Editing a nanobody against a Mut7-C RNAse domain protein

The target, a Mut7-C RNAse domain-containing protein from Sulfurimonas sp.: MKFIADCHLGKIAKYLRIFGFDTLYFQSIDDDDIIEIAHKEQRFLLTSDKILYERMKHHNALYLAHAGFEEQLREIFHHYKLFDKSKPLSRCIKCNGELEKIEKHEAIEELKAKTKKYFDTFARCRECGKVYWHGDHYKNMLKFTSEFIAYNKKETKF

The starting nanobody: QVQLQESGGGLVQAGGSLRLSCAASGNLSDGDDVGWYRQAPGKEREFVASIDVGGFIDYADSVKGRFTISRDNAKNTVYLQMNSLKPEDTAVYYCAVERLSARPGSGGPDYWGQGTQVTVSS

This is the structural model for those sequences.
Amino acid sequence: MKFIADCHLGKIAKYLRIFGFDTLYFQSIDDDDIIEIAHKEQRFLLTSDKILYERMKHHNALYLAHAGFEEQLREIFHHYKLFDKSKPLSRCIKCNGELEKIEKHEAIEELKAKTKKYFDTFARCRECGKVYWHGDHYKNMLKFTSEFIAYNKKETKF
Amino acid sequence: QVQLQESGGGLVQAGGSLRLSCAASGNLSDGDDVGWYRQAPGKEREFVASIDVGGFIDYADSVKGRFTISRDNAKNTVYLQMNSLKPEDTAVYYCAVERLSARPGSGGPDYWGQGTQVTVSS
């Protein structure tokens, strides 16, 4: 399941990557180009732009009319049935690449922190080289993903 | 493109406080992380703090409990409140933006400010 998000959905794209979903996002891209990428790479377009949505064939797009981030994310999860497909923190948040597990000694040159005891388990993006570690932000993101799935998986849509 | 302007640096006695500001011009995406880095003479640039639009905040261990990062979306400005300053905090402080989307070859920030000097005297 692969996504592409329009430029107004940066937070959605970020969080879909946090949940482990392959999600393309460009800071700026023409409508013709985003449509071409969506077709070529077989990606579902996520958009809050109704004109862009109407230009897509009705099989490969979701229009997000809600203004709220959490409502939009819930709608995406219910529509594409993502609750059982999540692999939290398995994908590079910055560039959408896959992560590989690395040892502490491989990560030392990438770290700016002065103490190693605060960082268990390290990962590196295979594409951009960004290093991820188990700090407070990792724990907060993992908590958010778990709570979001637990709360919203059982919610009945009205 | 994004342009960043830091302000609020200066000379302060140990134990004192400063508030740094980073004004962003241009369009920040709601997926962009804004952060502070610092570089002392003869040392590598190091991470200080970051804040994203989802409310996830991260601090370097050396500043936890003393520094607070915050964002004012109406002013498109990020702040670093620095309390209980120590001589070891003396550095040039840089505001930086890490953009969502691939830029091959880099896992770090994409845009940097000019920097503002912070000097903590004993």

The site combines helices and loops. The binder's CDR1 lies by target G10, K11 and K14, CDR2 reaches Y15 and the helix bearing H137, and CDR3 runs past Y25, Q27 and K94. Numbering is sequential along each chain, not by an antibody scheme.

All structures and outcomes here are a model's predictions, not laboratory measurements. Each variant is built on the baseline, the best design so far, and its edits are kept only if it does better.

We begin with binder V53, which grazes target K11, and S101, which makes a backbone hydrogen bond with target K94. Can you tell me whether V53->A/S101->Q improves predicted affinity?

Prediction: Yes, it improves, and this becomes the baseline. Q101 keeps that bond, adds one from its backbone to target R17, and packs against K94 and C95. A53 remains peripheral, so the longer glutamine is the likelier contributor, though the edits are not separated.

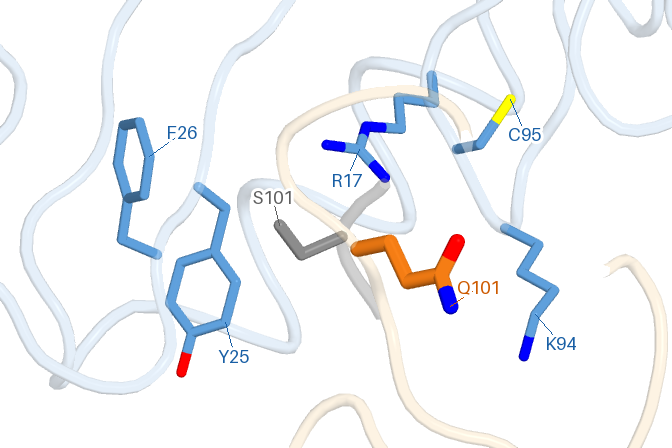
S101->Q near target R17, K94 and C95, with the old side chain gray, the new one orange and target residues blue. Here and below, any dashes link polar atoms that lie close in one sampled model; the description keeps to bonds found in a majority of the models.

Binder G54 skims target K11 and Y15, while L100 nestles against target K14, Y25 and I93. Does G54->Y/L100->P weaken or strengthen the modelled association?

Prediction: It weakens it greatly. Y54 gains packing on target K11, Y15, F69 and F144, but P100 loses K14 and I93. Proline probably cannot fill the space leucine occupies.

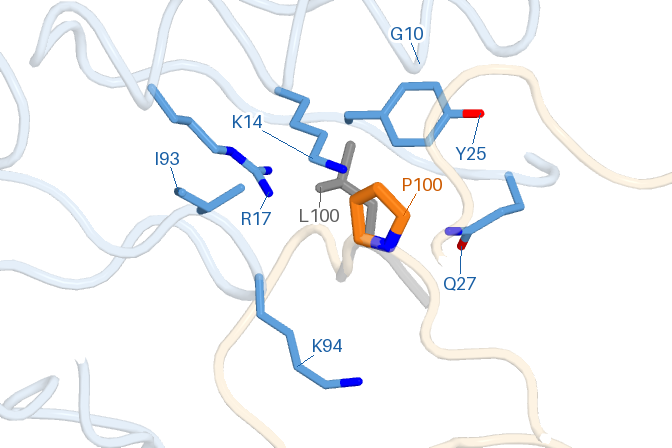
L100->P near target K14, Y25 and I93.

Binder G31 lightly touches target G10, K11 and K14, and D110 forms a salt bridge with target K94. In the model, does G31->Y/D110->S tighten or loosen the complex?

Prediction: It loosens it. Y31 packs on G10 and K11, but the bridge goes, as do hydrogen bonds from binder S29 and D30. Lost charge pairing or a crowded CDR1 could be responsible.

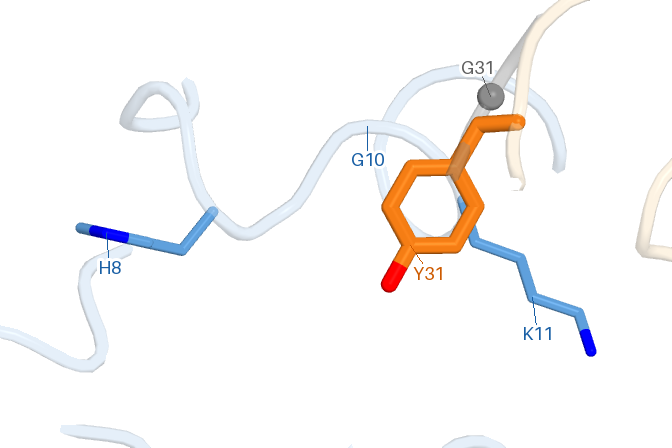
G31->Y near target H8, G10 and K11.

Binder S106 and G107 both brush target K94 and C128. What does S106->G/G107->N do to the predicted grip?

Prediction: It weakens it. N107 gains packing on target K130, while binder L100 loses target I93. The edits may alter how CDR3 sits.

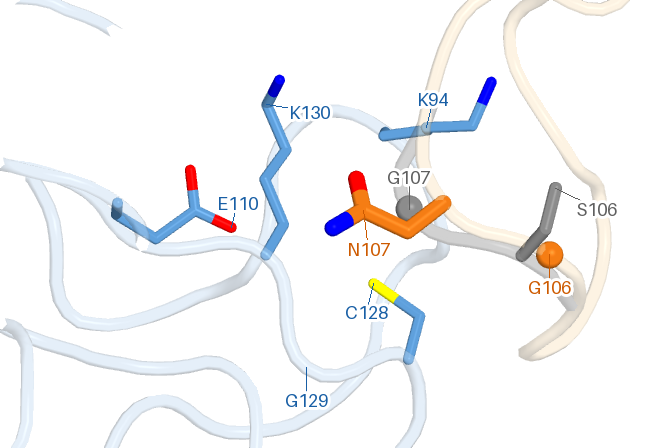
S106->G/G107->N near target K94, C128 and K130.

Binder R99 rests on target Q27, with a backbone bond to K94, next to L100 in its pocket. Does R99->K/L100->E improve computed affinity?

Prediction: No, it drops sharply, and the model finds no reliable placement for the binder. Burying a carboxylate where leucine sat is a plausible cause.

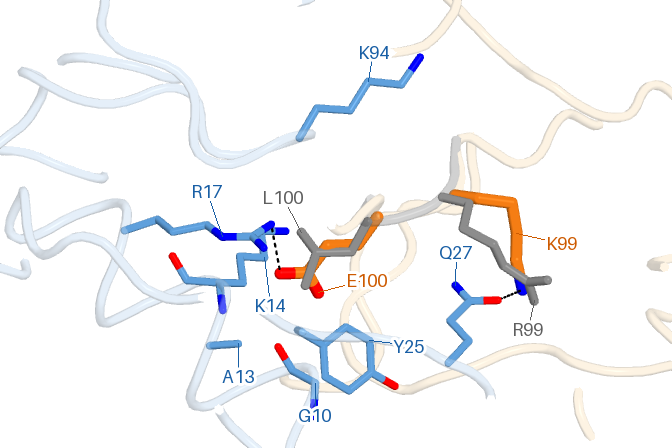
R99->K/L100->E near target K14, Y25, Q27 and K94.

Return to binder G107, at the fringe of target K94 and C128. Does G107->P alone weaken or strengthen the modelled association?

Prediction: It strengthens it, and the edit joins the baseline. P107 packs on target K130. Since asparagine made that contact in a poorer variant, proline's stiffening of the loop may matter more than the contact itself.

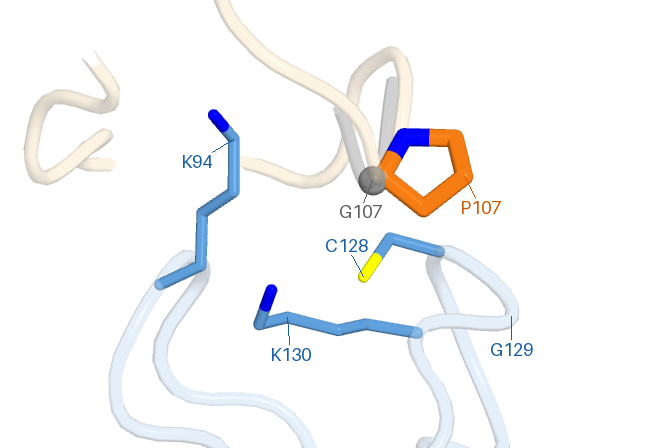
G107->P near target K94, C128 and K130.

Besides packing on target K14, Y25 and I93, binder L100 bonds through its backbone to target Q27. Does L100->G tighten or loosen the computed complex?

Prediction: It loosens it. All those contacts vanish, leaving a backbone bond to target R17. This single edit isolates leucine's value, which probably lies in covering the target's nonpolar surface, including the lysine's hydrocarbon stem.

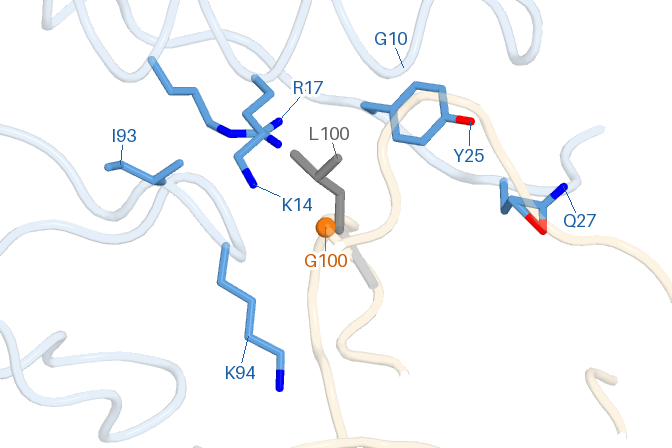
L100->G near target K14, R17, Y25 and I93.

Binder Q101 makes backbone bonds with target R17 and K94, and D110 pairs with that same lysine. How does Q101->P/D110->Q affect the predicted grip?

Prediction: It weakens it greatly, and the binder shifts position. Target K94 loses its backbone bond and its salt bridges to binder residues 110 and 98. Proline has no amide hydrogen to donate and glutamine no charge, so both edits may contribute.

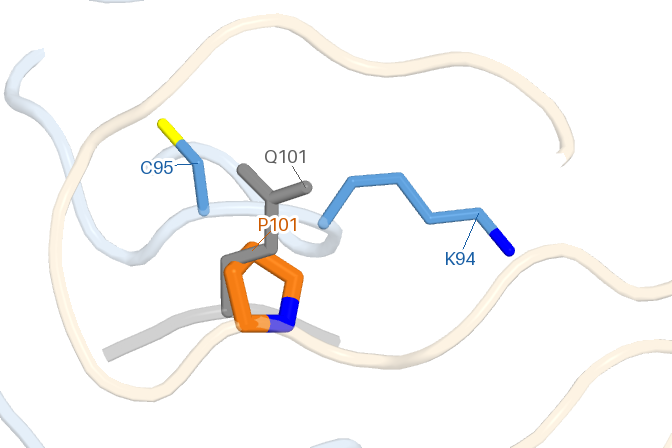
Q101->P near target K94 and C95.

Binder D30 hydrogen-bonds to the backbone of target G10 and K11, and R99 lies against target Q27. Does D30->E/R99->K improve predicted affinity?

Prediction: No, it drops. K99 retains Q27, but E30 only grazes K11, and binder S29 loses its bond to target Y25. The longer acid may fit poorly here.

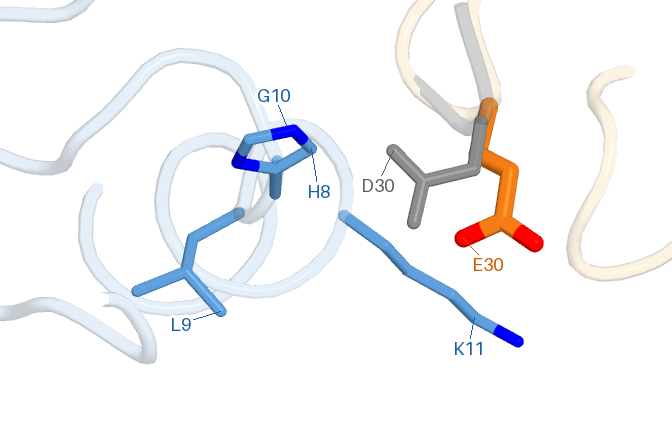
D30->E near target G10 and K11.

Binder S106 makes only glancing contact with target K94. Does S106->E weaken or strengthen the modelled association?

Prediction: It does neither, and the baseline stands. E106 stays just as marginal. An acid near a lysine apparently earns little unless the two actually pair.

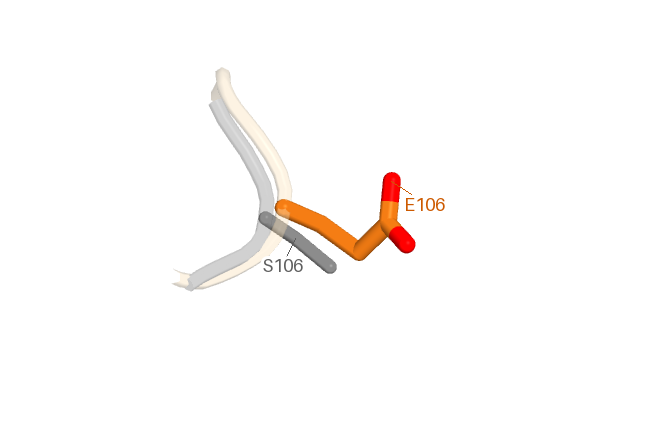
S106->E, with no target residue close enough to be drawn.

Binder R103 packs on target L24 and forms a salt bridge with target E41, while S106 sits at the edge. In the model, does R103->I/S106->Y tighten or loosen the complex?

Prediction: It loosens it severely, leaving no trustworthy pose. Removing the charge or adding a bulky ring could disturb CDR3, but there are no dependable contacts to tell us which.

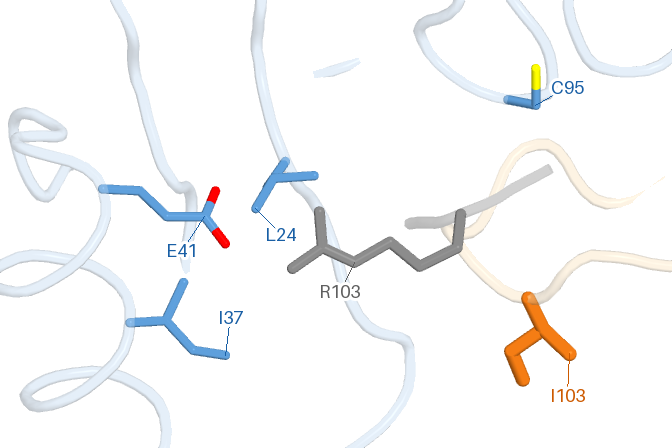
R103->I laid onto the baseline's pose, near target L24 and E41.

Consider again binder R99, against target Q27, and L100, against target K14, Y25 and I93. Does R99->L/L100->H weaken or strengthen the predicted grip?

Prediction: It weakens it. L99 hardly reaches Q27, and H100 packs on K14 and K94 but leaves Y25 and I93. A flat, polar ring seems a poor substitute for leucine.

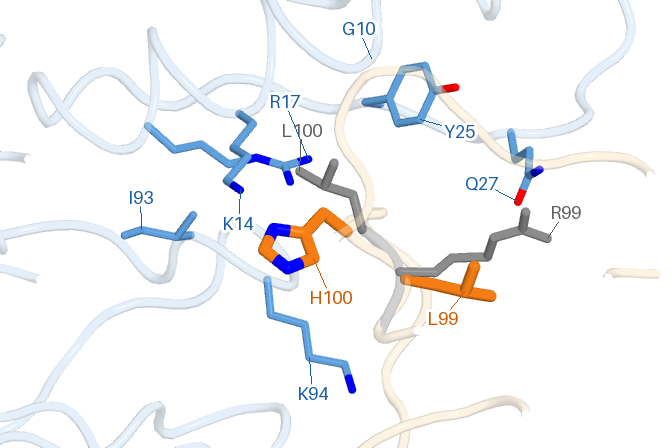
R99->L/L100->H near target K14, Y25, Q27 and K94.

Binder F56 lies against target Y15, H137 and N140, and S106 skirts target K94. Does F56->W/S106->R improve computed affinity?

Prediction: No, it drops. W56 loses Y15, and R106 gains nothing. The larger ring may fit less well, or arginine may be unwelcome near the target's lysines.

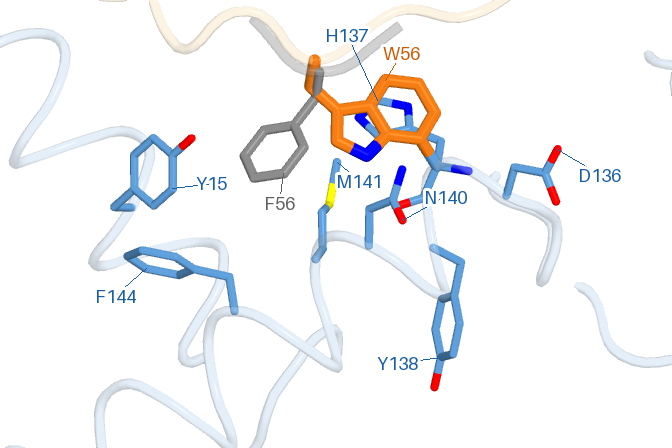
F56->W near target Y15, H137 and N140.

Binder D52 has a salt bridge to target K14 and a hydrogen bond to target H137. Does D52->S weaken or strengthen the modelled association?

Prediction: Neither, to any clear degree, so D52 stays. Serine gives up both interactions at little apparent cost. Exposed polar contacts often gain little over bonding with water, which may apply here.

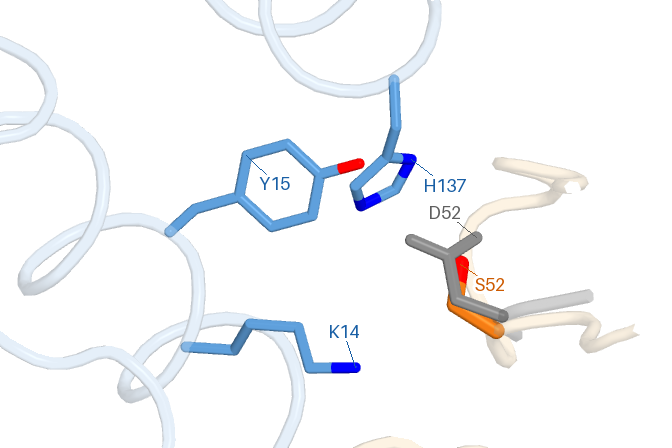
D52->S near target K14, Y15 and H137.

Binder D30 holds the backbone of target G10 and K11, and D110 bridges to target K94. Does D30->P/D110->Y tighten or loosen the computed complex?

Prediction: It loosens it drastically, and the binder cannot be placed with confidence. Proline may distort CDR1, while tyrosine cannot replace the charge at 110.

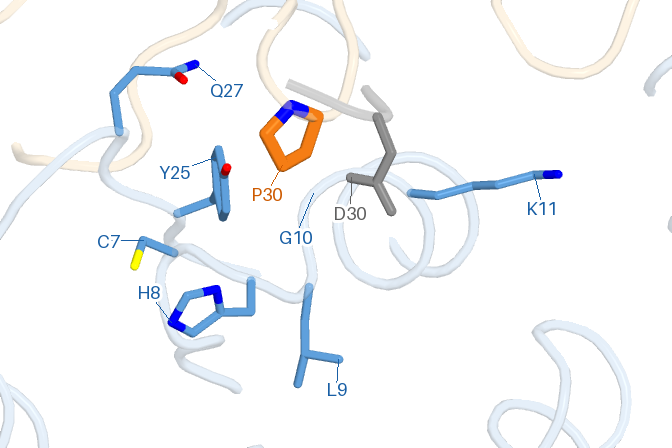
D30->P laid onto the baseline's pose, near target G10 and K11.

Take the same D30, on target G10 and K11, with binder A102, which packs on target F26 and shares a backbone bond with Y25. What does D30->G/A102->G do to the predicted grip?

Prediction: It strengthens it, giving a new baseline. G30 gives up its hydrogen bonds, G102 keeps Y25 but loses F26, and binder Q101 regains target C95. The contacts hardly explain the gain, though glycine may let either loop settle more comfortably.

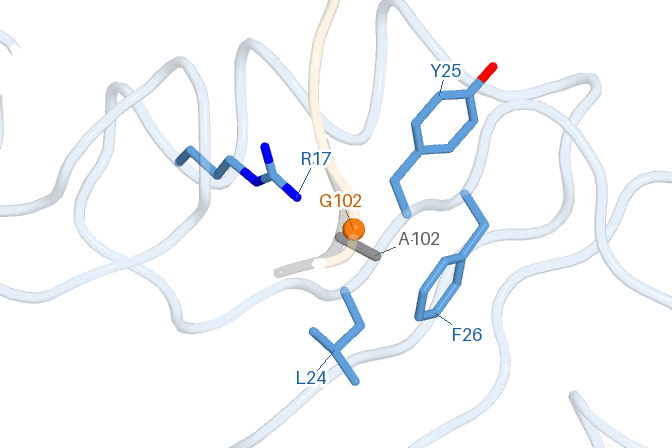
A102->G near target Y25 and F26.

Binder L100 now packs on target A13, K14, Y25 and I93, and G108 makes a backbone bond to target K94. Does L100->Y/G108->L improve predicted affinity?

Prediction: No, it falls steeply, with no convincing pose. Both edits add bulk at close contacts, so crowding is a reasonable guess.

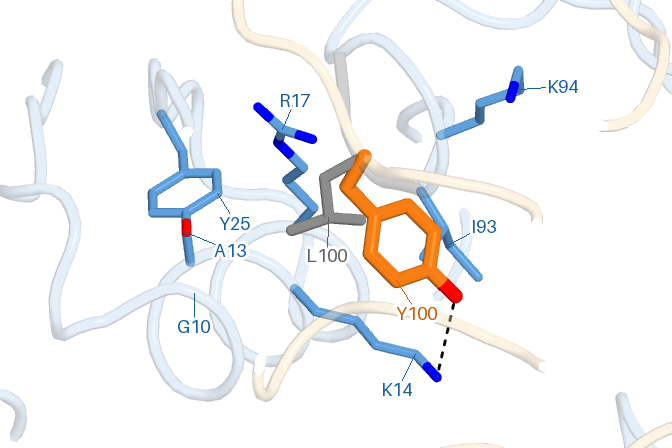
L100->Y near target A13, K14, Y25 and I93.

Binder D32 just reaches target Q27, and Y59 has no lasting target contact. Does D32->N/Y59->G weaken or strengthen the modelled association?

Prediction: It weakens it. The edited positions' contacts are unchanged, but binder D61 loses packing on target T115, and L100 on target A13. Removing the tyrosine may unsettle the nanobody's own structure.

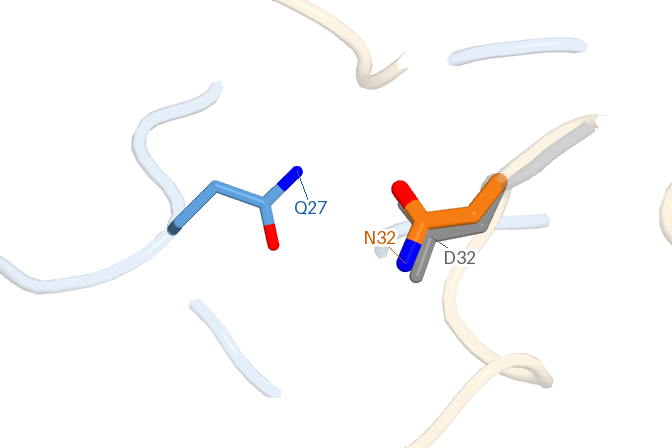
D32->N near target Q27.

The best design carries D30->G/V53->A/S101->Q/A102->G/G107->P, and is predicted to bind far better than the start, with a confidently modelled interface.

Its sequence: QVQLQESGGGLVQAGGSLRLSCAASGNLSGGDDVGWYRQAPGKEREFVASIDAGGFIDYADSVKGRFTISRDNAKNTVYLQMNSLKPEDTAVYYCAVERLQGRPGSPGPDYWGQGTQVTVSS

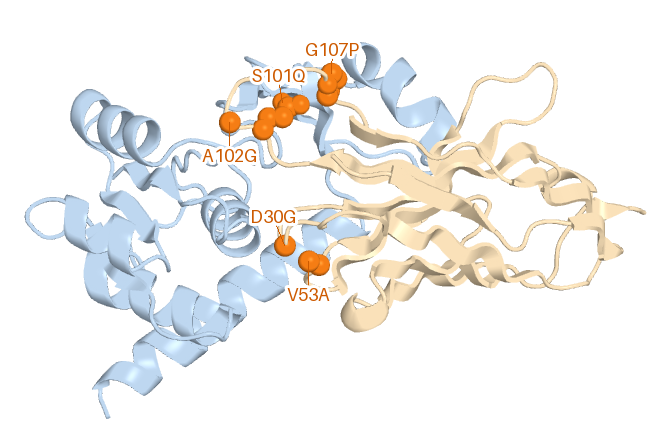
The whole final complex, target pale blue and binder pale orange, with side chains that differ from the start as orange spheres.

So what does this target want? The predictions favor leucine at binder position 100, against target A13, K14, Y25 and I93, since every variant replacing it fares worse. They favor backbone bonds from binder Q101 to target R17 and K94 and from G102 to target Y25, with proline at 107 beside target K130. Acids at binder 98 and 110 suit target K94, although 110 is never changed alone. Binder F56 supplies a second nonpolar patch, against target Y15, M141 and F144.

Small residues at binder 30, 53 and 102 belong to favored pairs of edits, while serine at 52 and glutamate at 106 make little difference. The predictions argue against proline at 100 or 101, removing the charge at 103 or 110, and extra bulk at 56 or 108, though each of those cautions comes from paired edits.